Mutations in a minibinder against Metamycoplasma arthritidis flavodoxin

The target is flavodoxin from Metamycoplasma arthritidis.

Target sequence: MNLMMNKALVVYFSATGLTRKVAEEIVKTTGAQLEEIVPLEKYSDDDLTWTNPNSRASIEHKNPQMRPKIQLPLVNLDDYEIIYLGFPIWWGIAPAVVFSFLEMFNLANKKFMVFCTSGSSNALSAVADLNEKYPQANWISAMRFGYGFTNRHIKQWIEDNLK

Starting binder: MSSSPKYIKISKKSKKSKKIKLKDGSEVEIPAGDISLILNISPDNEPRYRLYVYKKDGDNEVYKIYKIPLEVFLKLLKKQ

All structures and binding effects described here come from computation rather than measurement.

1. S36D+N60G+E61D leaves predicted affinity about level, so the starting design remains the running best. Gly60 gives up Asn60's hydrogen bonds to target Gly146 and His153. The shorter Asp61 loses contact with target Asn122 and Ala123 but keeps the salt bridge to Arg144. Asp36 sits more firmly against target Leu124, which may offset these losses.

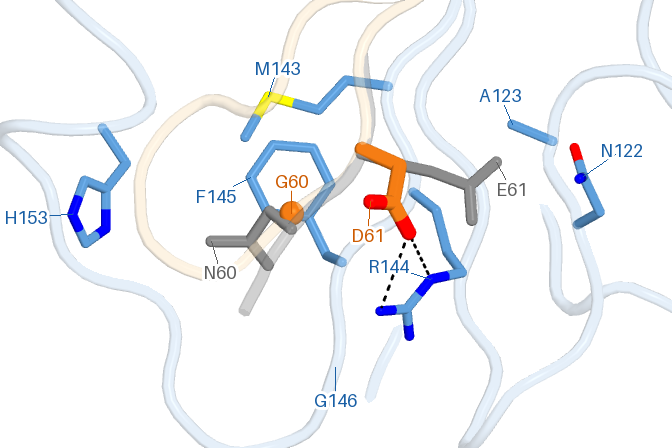
E61D and N60G near target Arg144, Gly146 and His153, with old side chains gray, new ones orange and target residues blue. Only one of the repeated predictions is pictured each time, with dashes for its possible hydrogen bonds; the text counts only contacts that most of the models share.

2. With Y7Q, predicted affinity rises sharply, and this mutant becomes the running best. Tyr7, on the binder's first strand, simply rests on target Ala128. Gln7 keeps that contact, hydrogen-bonds to the Ala128 backbone and reaches Glu132. A flexible amide seems to suit this helix surface better than a bulky ring.

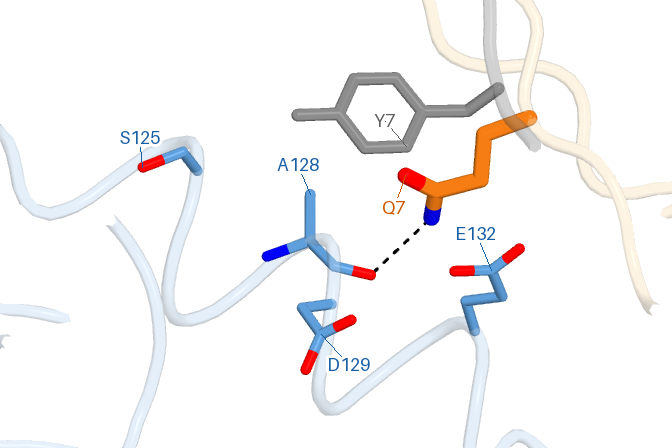
Y7Q beside target Ala128 and Glu132.

3. N40D makes predicted affinity fall steeply and is set aside. On the fourth strand, Asn40 only grazes target Glu132, whereas Asp40 presses against it. Repulsion between the carboxylates is a plausible cost, despite hydrogen bonds gained from binder Arg50 to target Asn131 and from binder Asn60 to target His153.

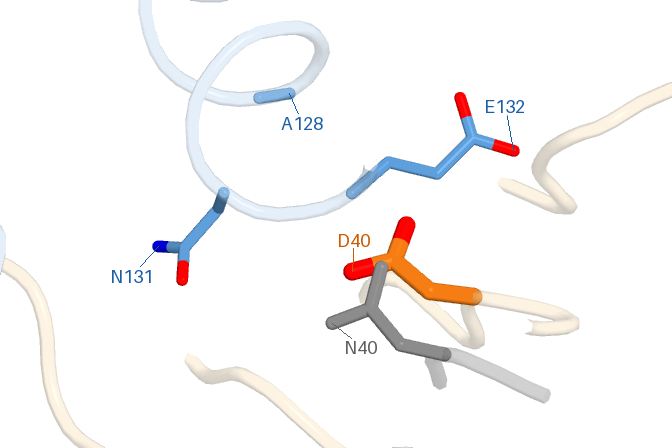
N40D with target Ala128, Asn131 and Glu132.

4. K9R+N40D+V62S raises predicted affinity, and all three mutations enter the running best. Lys9 hardly reaches target Leu124, while Arg9 lies against Ser125 and hydrogen-bonds to it. On the sixth strand, Ser62 keeps valine's contact with target Met143 but loses Trp157. Since N40D alone is harmful, the gain presumably comes from the other mutations or from the combination.

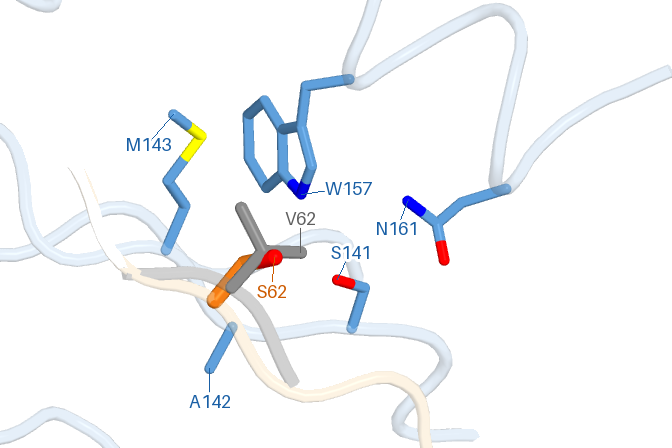
V62S near target Met143 and Trp157.

5. For R9K+I38P+D57K, predicted affinity falls far below the running best. Lys9 loses target Ser125, and Pro38 loses isoleucine's light touch on Leu124 and Ala128. Proline lacks a backbone NH and may also disturb the binder's fourth strand. Lys57 trades aspartate's contact with target His153 for Gln156 and a salt bridge to Asp160, but binder Lys55 loses its own bridge to that residue.

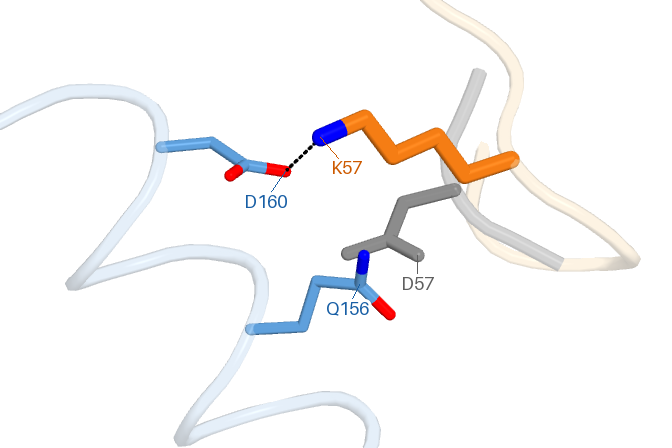
D57K near target Gln156 and Asp160, with the old binder laid onto the new pose.

6. R9I+D40E+K67G brings a large fall in predicted affinity. The Ile9 side chain cannot replace arginine's hydrogen bond to target Ser125, Glu40 only skims the same helix, and Gly67 loses a faint contact with target Ala137. The missing bond or a strand loosened by glycine could be responsible, but neither is tested alone.

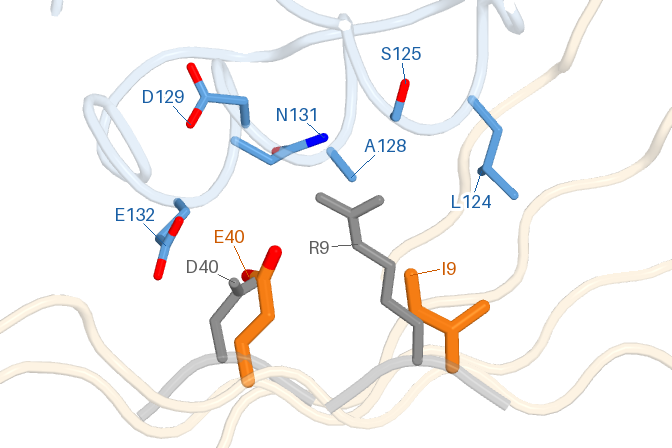
D40E and R9I along target Leu124, Ser125, Ala128 and Glu132.

7. Q7Y+N60F+E61D lowers predicted affinity greatly. Tyr7 gives up the hydrogen bond to the target's Ala128 backbone. Phe60 spreads over target Met143, Phe145, Gly148, Phe149 and His153, but without asparagine's hydrogen bonds, while Asp61 still pairs with target Arg144. Undoing the favorable Y7Q probably accounts for some of the fall.

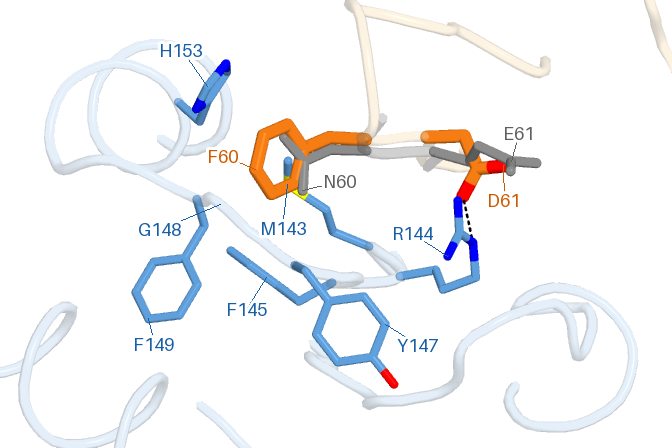
N60F and E61D among target Met143, Arg144, Phe149 and His153.

8. With Q7A+R9Y+I65W, predicted affinity falls sharply. The complex cannot be modelled reliably, so there are no new contacts to interpret. The mutations remove two side chains that hydrogen-bond to the target helix, along with Ile65, which fits against target Val127, Trp139 and Ile140. Tryptophan may be too large there.

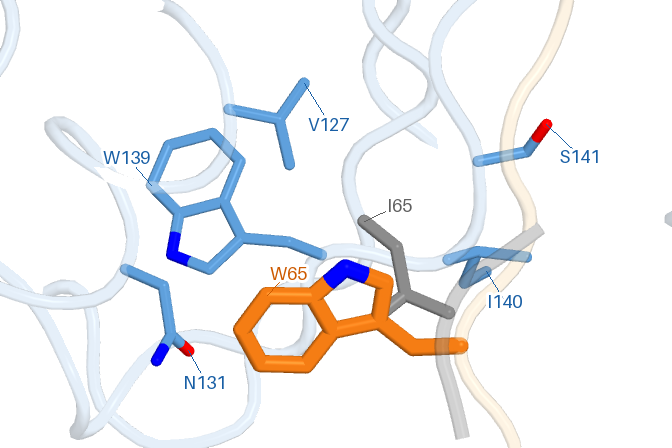
I65W with target Val127, Trp139 and Ile140.

9. R50Q+E61V+Y63E sends predicted affinity far down. Val61 keeps the backbone hydrogen bond to target Arg144 but forfeits the salt bridge. Gln50 still bonds to target Asn131, with less packing. Glu63 retains tyrosine's contacts and adds a bond to the target's Leu124 backbone, though a charge beside that hydrophobic side chain may be costly.

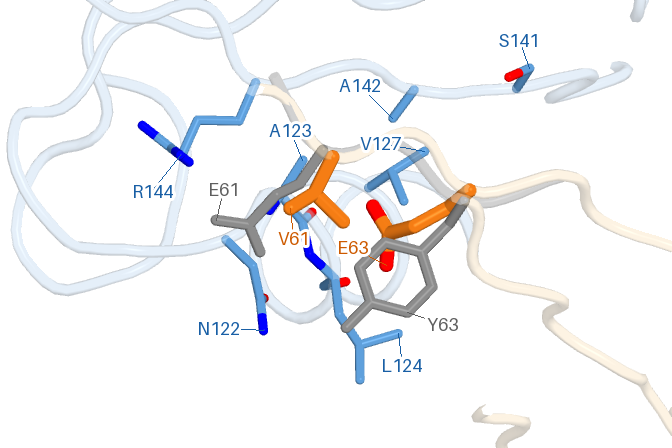
Y63E and E61V near target Ala123, Leu124 and Arg144.

10. P5S+I30V+N60Q gives a rise in predicted affinity and becomes the running best. Gln60 preserves the hydrogen bond to the target's Gly146 backbone and the contacts with Met143 and Phe149, and now leans on His153 instead of bonding to it. Ser5, in a loop, brushes target Glu132, and position 30 makes no lasting target contact before or after. Binder Asp40 no longer presses on Glu132, though the charges stay close. The contacts do not single out a cause.

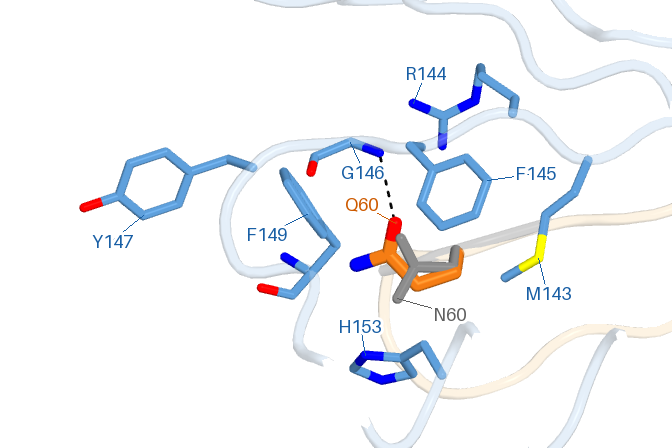
N60Q among target Met143, Gly146, Phe149 and His153.

11. Under Q7M+R48K+R50I, predicted affinity falls heavily. Met7 still touches target Ala128 but makes no hydrogen bond, and Ile50 loses the bond to target Asn131. Lys48 meets target Pro135 as arginine does. Binder Arg9 also lets go of target Ser125. Together these losses suggest that nonpolar contact is a poor substitute for hydrogen bonding along this helix.

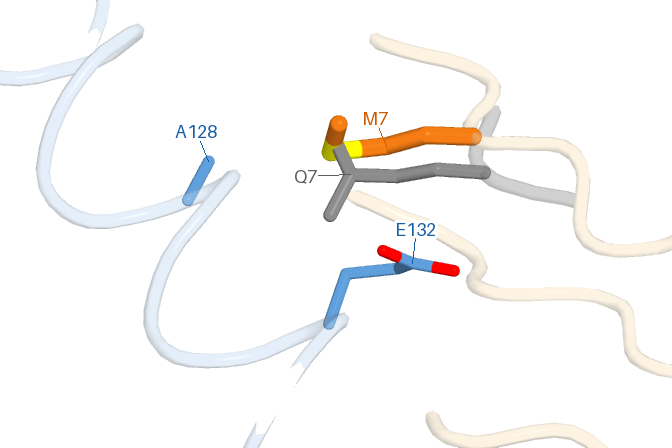
Q7M beside target Ala128 and Glu132.

12. E61A causes a steep fall in predicted affinity. The backbone hydrogen bond to target Arg144 survives, and the salt bridge to it is the only contact lost. This is the clearest evidence that the charge pair matters, and it fits the first mutant, where Asp61 keeps the bridge and predicted affinity holds.

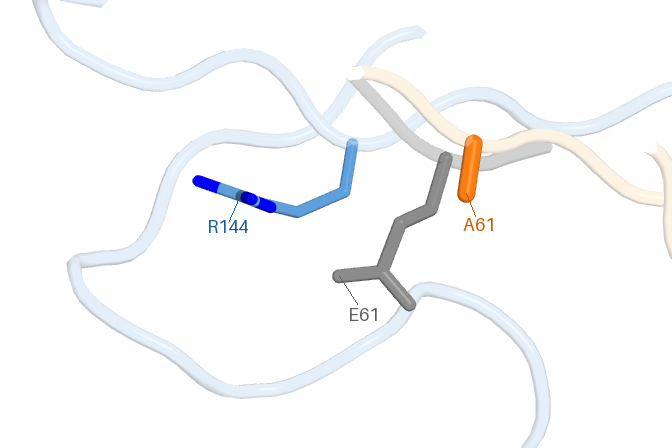
E61A opposite target Arg144.

13. With D40S+K55V+I65T, predicted affinity drops a long way. Ser40 replaces the like-charge pairing at target Glu132 with a hydrogen bond, which looks helpful. However, Val55 loses the salt bridge to target Asp160, and the smaller, polar Thr65 loses packing against target Ile140 while bonding to the Trp139 backbone. These losses may outweigh the new polar contacts.

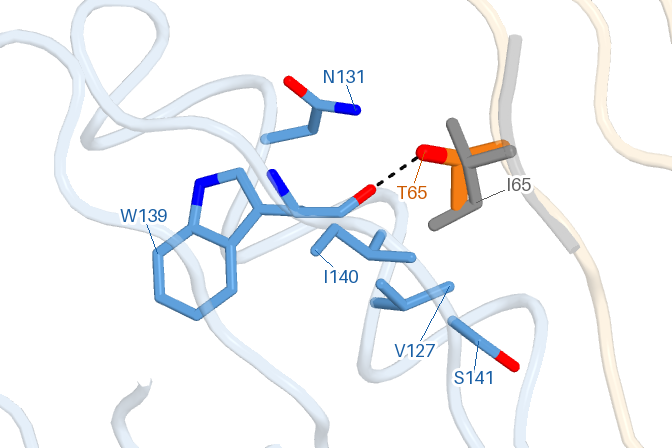
I65T against target Val127, Trp139 and Ile140.

14. S5A+R9Q+S36K cuts predicted affinity sharply. Gln9 loses arginine's hold on target Ser125 and only brushes Leu124 and Ala128. Lys36 maintains contact with target Leu124, and Ala5 settles against Glu132. Losing Arg9's reach is a likely cause, although it is replaced only in combination with other mutations.

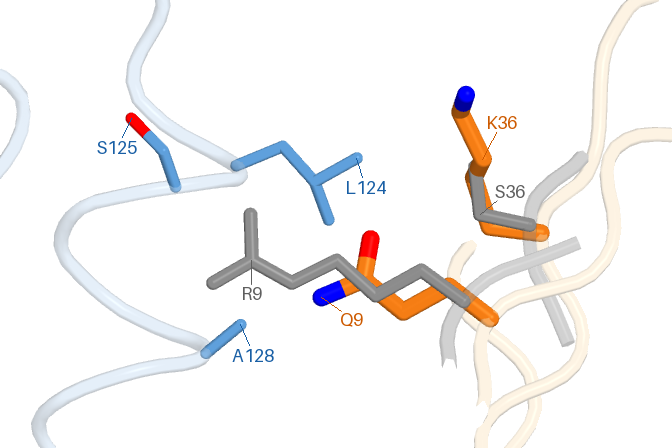
R9Q and S36K near target Leu124, Ser125 and Ala128.

15. For Q7E+R50Q+I65Q, the fall in predicted affinity is large. No dependable binding arrangement emerges, so any explanation is tentative. Glu7 would lose the side-chain donor for the target's Ala128 backbone and bring negative charge near Glu132. Gln65 would put a polar group on the hydrophobic patch around target Val127.

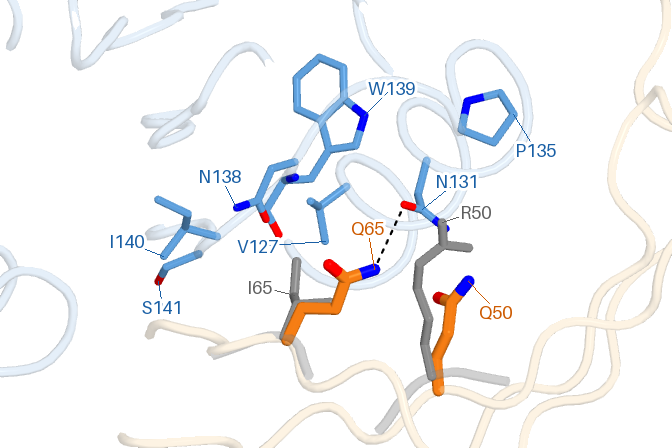
I65Q and R50Q with target Val127, Asn131, Trp139 and Ile140.

16. R48F makes predicted affinity fall far. On the fifth strand, Phe48 rests on target Pro135 just as Arg48 does, so the local contact does not explain the result. Elsewhere, binder Arg9 and Asp57 lose packing against target Ser125 and His153, respectively. Removing a positive charge may also matter.

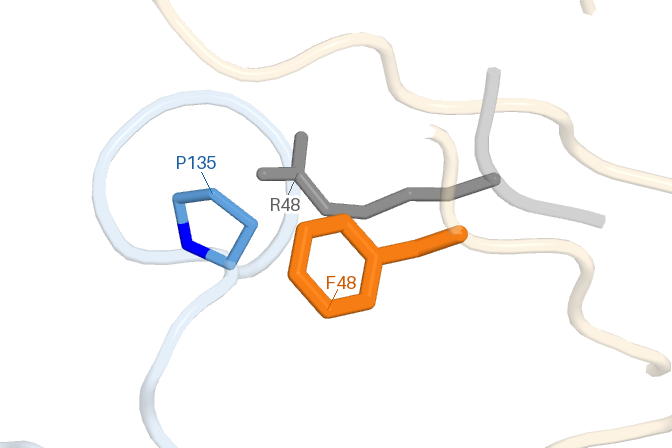
R48F beside target Pro135.

The best design overall is mutant 10, which carries P5S+Y7Q+K9R+I30V+N40D+N60Q+V62S and has a much higher predicted affinity than the start, with a confidently modelled interface.

Final binder: MSSSSKQIRISKKSKKSKKIKLKDGSEVEVPAGDISLILDISPDNEPRYRLYVYKKDGDQESYKIYKIPLEVFLKLLKKQ

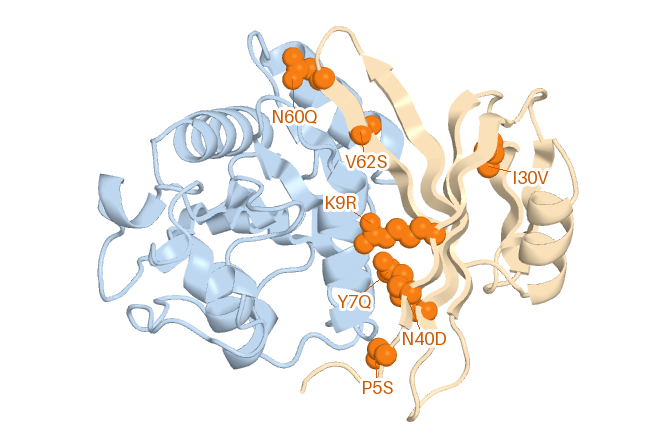
The final complex, with the target pale blue, the binder pale orange and side chains that differ from the start as orange spheres.

The predictions favor a binder whose sixth strand pairs with the target backbone, through Glu61 to target Arg144, Tyr63 to Ala142 and Ile65 to Ile140. Position 61 should be acidic, to form the salt bridge with Arg144. Binder Tyr52, Tyr63 and Ile65 cover the hydrophobic surface around target Leu124, Val127 and Trp139. Aromatic rings at 52 and 63 and a medium aliphatic chain at 65 appear suitable, although Tyr52 is never varied and the others change only in combinations.

Along the target helix, the predictions favor long hydrogen-bond donors: binder Gln7 for target Ala128, Arg9 for Ser125 and Arg50 for Asn131, with Gln7 the best supported. They also favor keeping Arg48 beside target Pro135 and, less directly, an amide at 60 for target Gly146 and Lys55 opposite target Asp160.

The clearest things to avoid are removing the charge at 61, returning to tyrosine at 7 and placing phenylalanine at 48. Proline in the fourth strand and bulky or polar residues at 65 are also suspect. Asp40 remains in the final binder, yet alone it lowers predicted affinity, so a neutral residue facing target Glu132 deserves a separate test.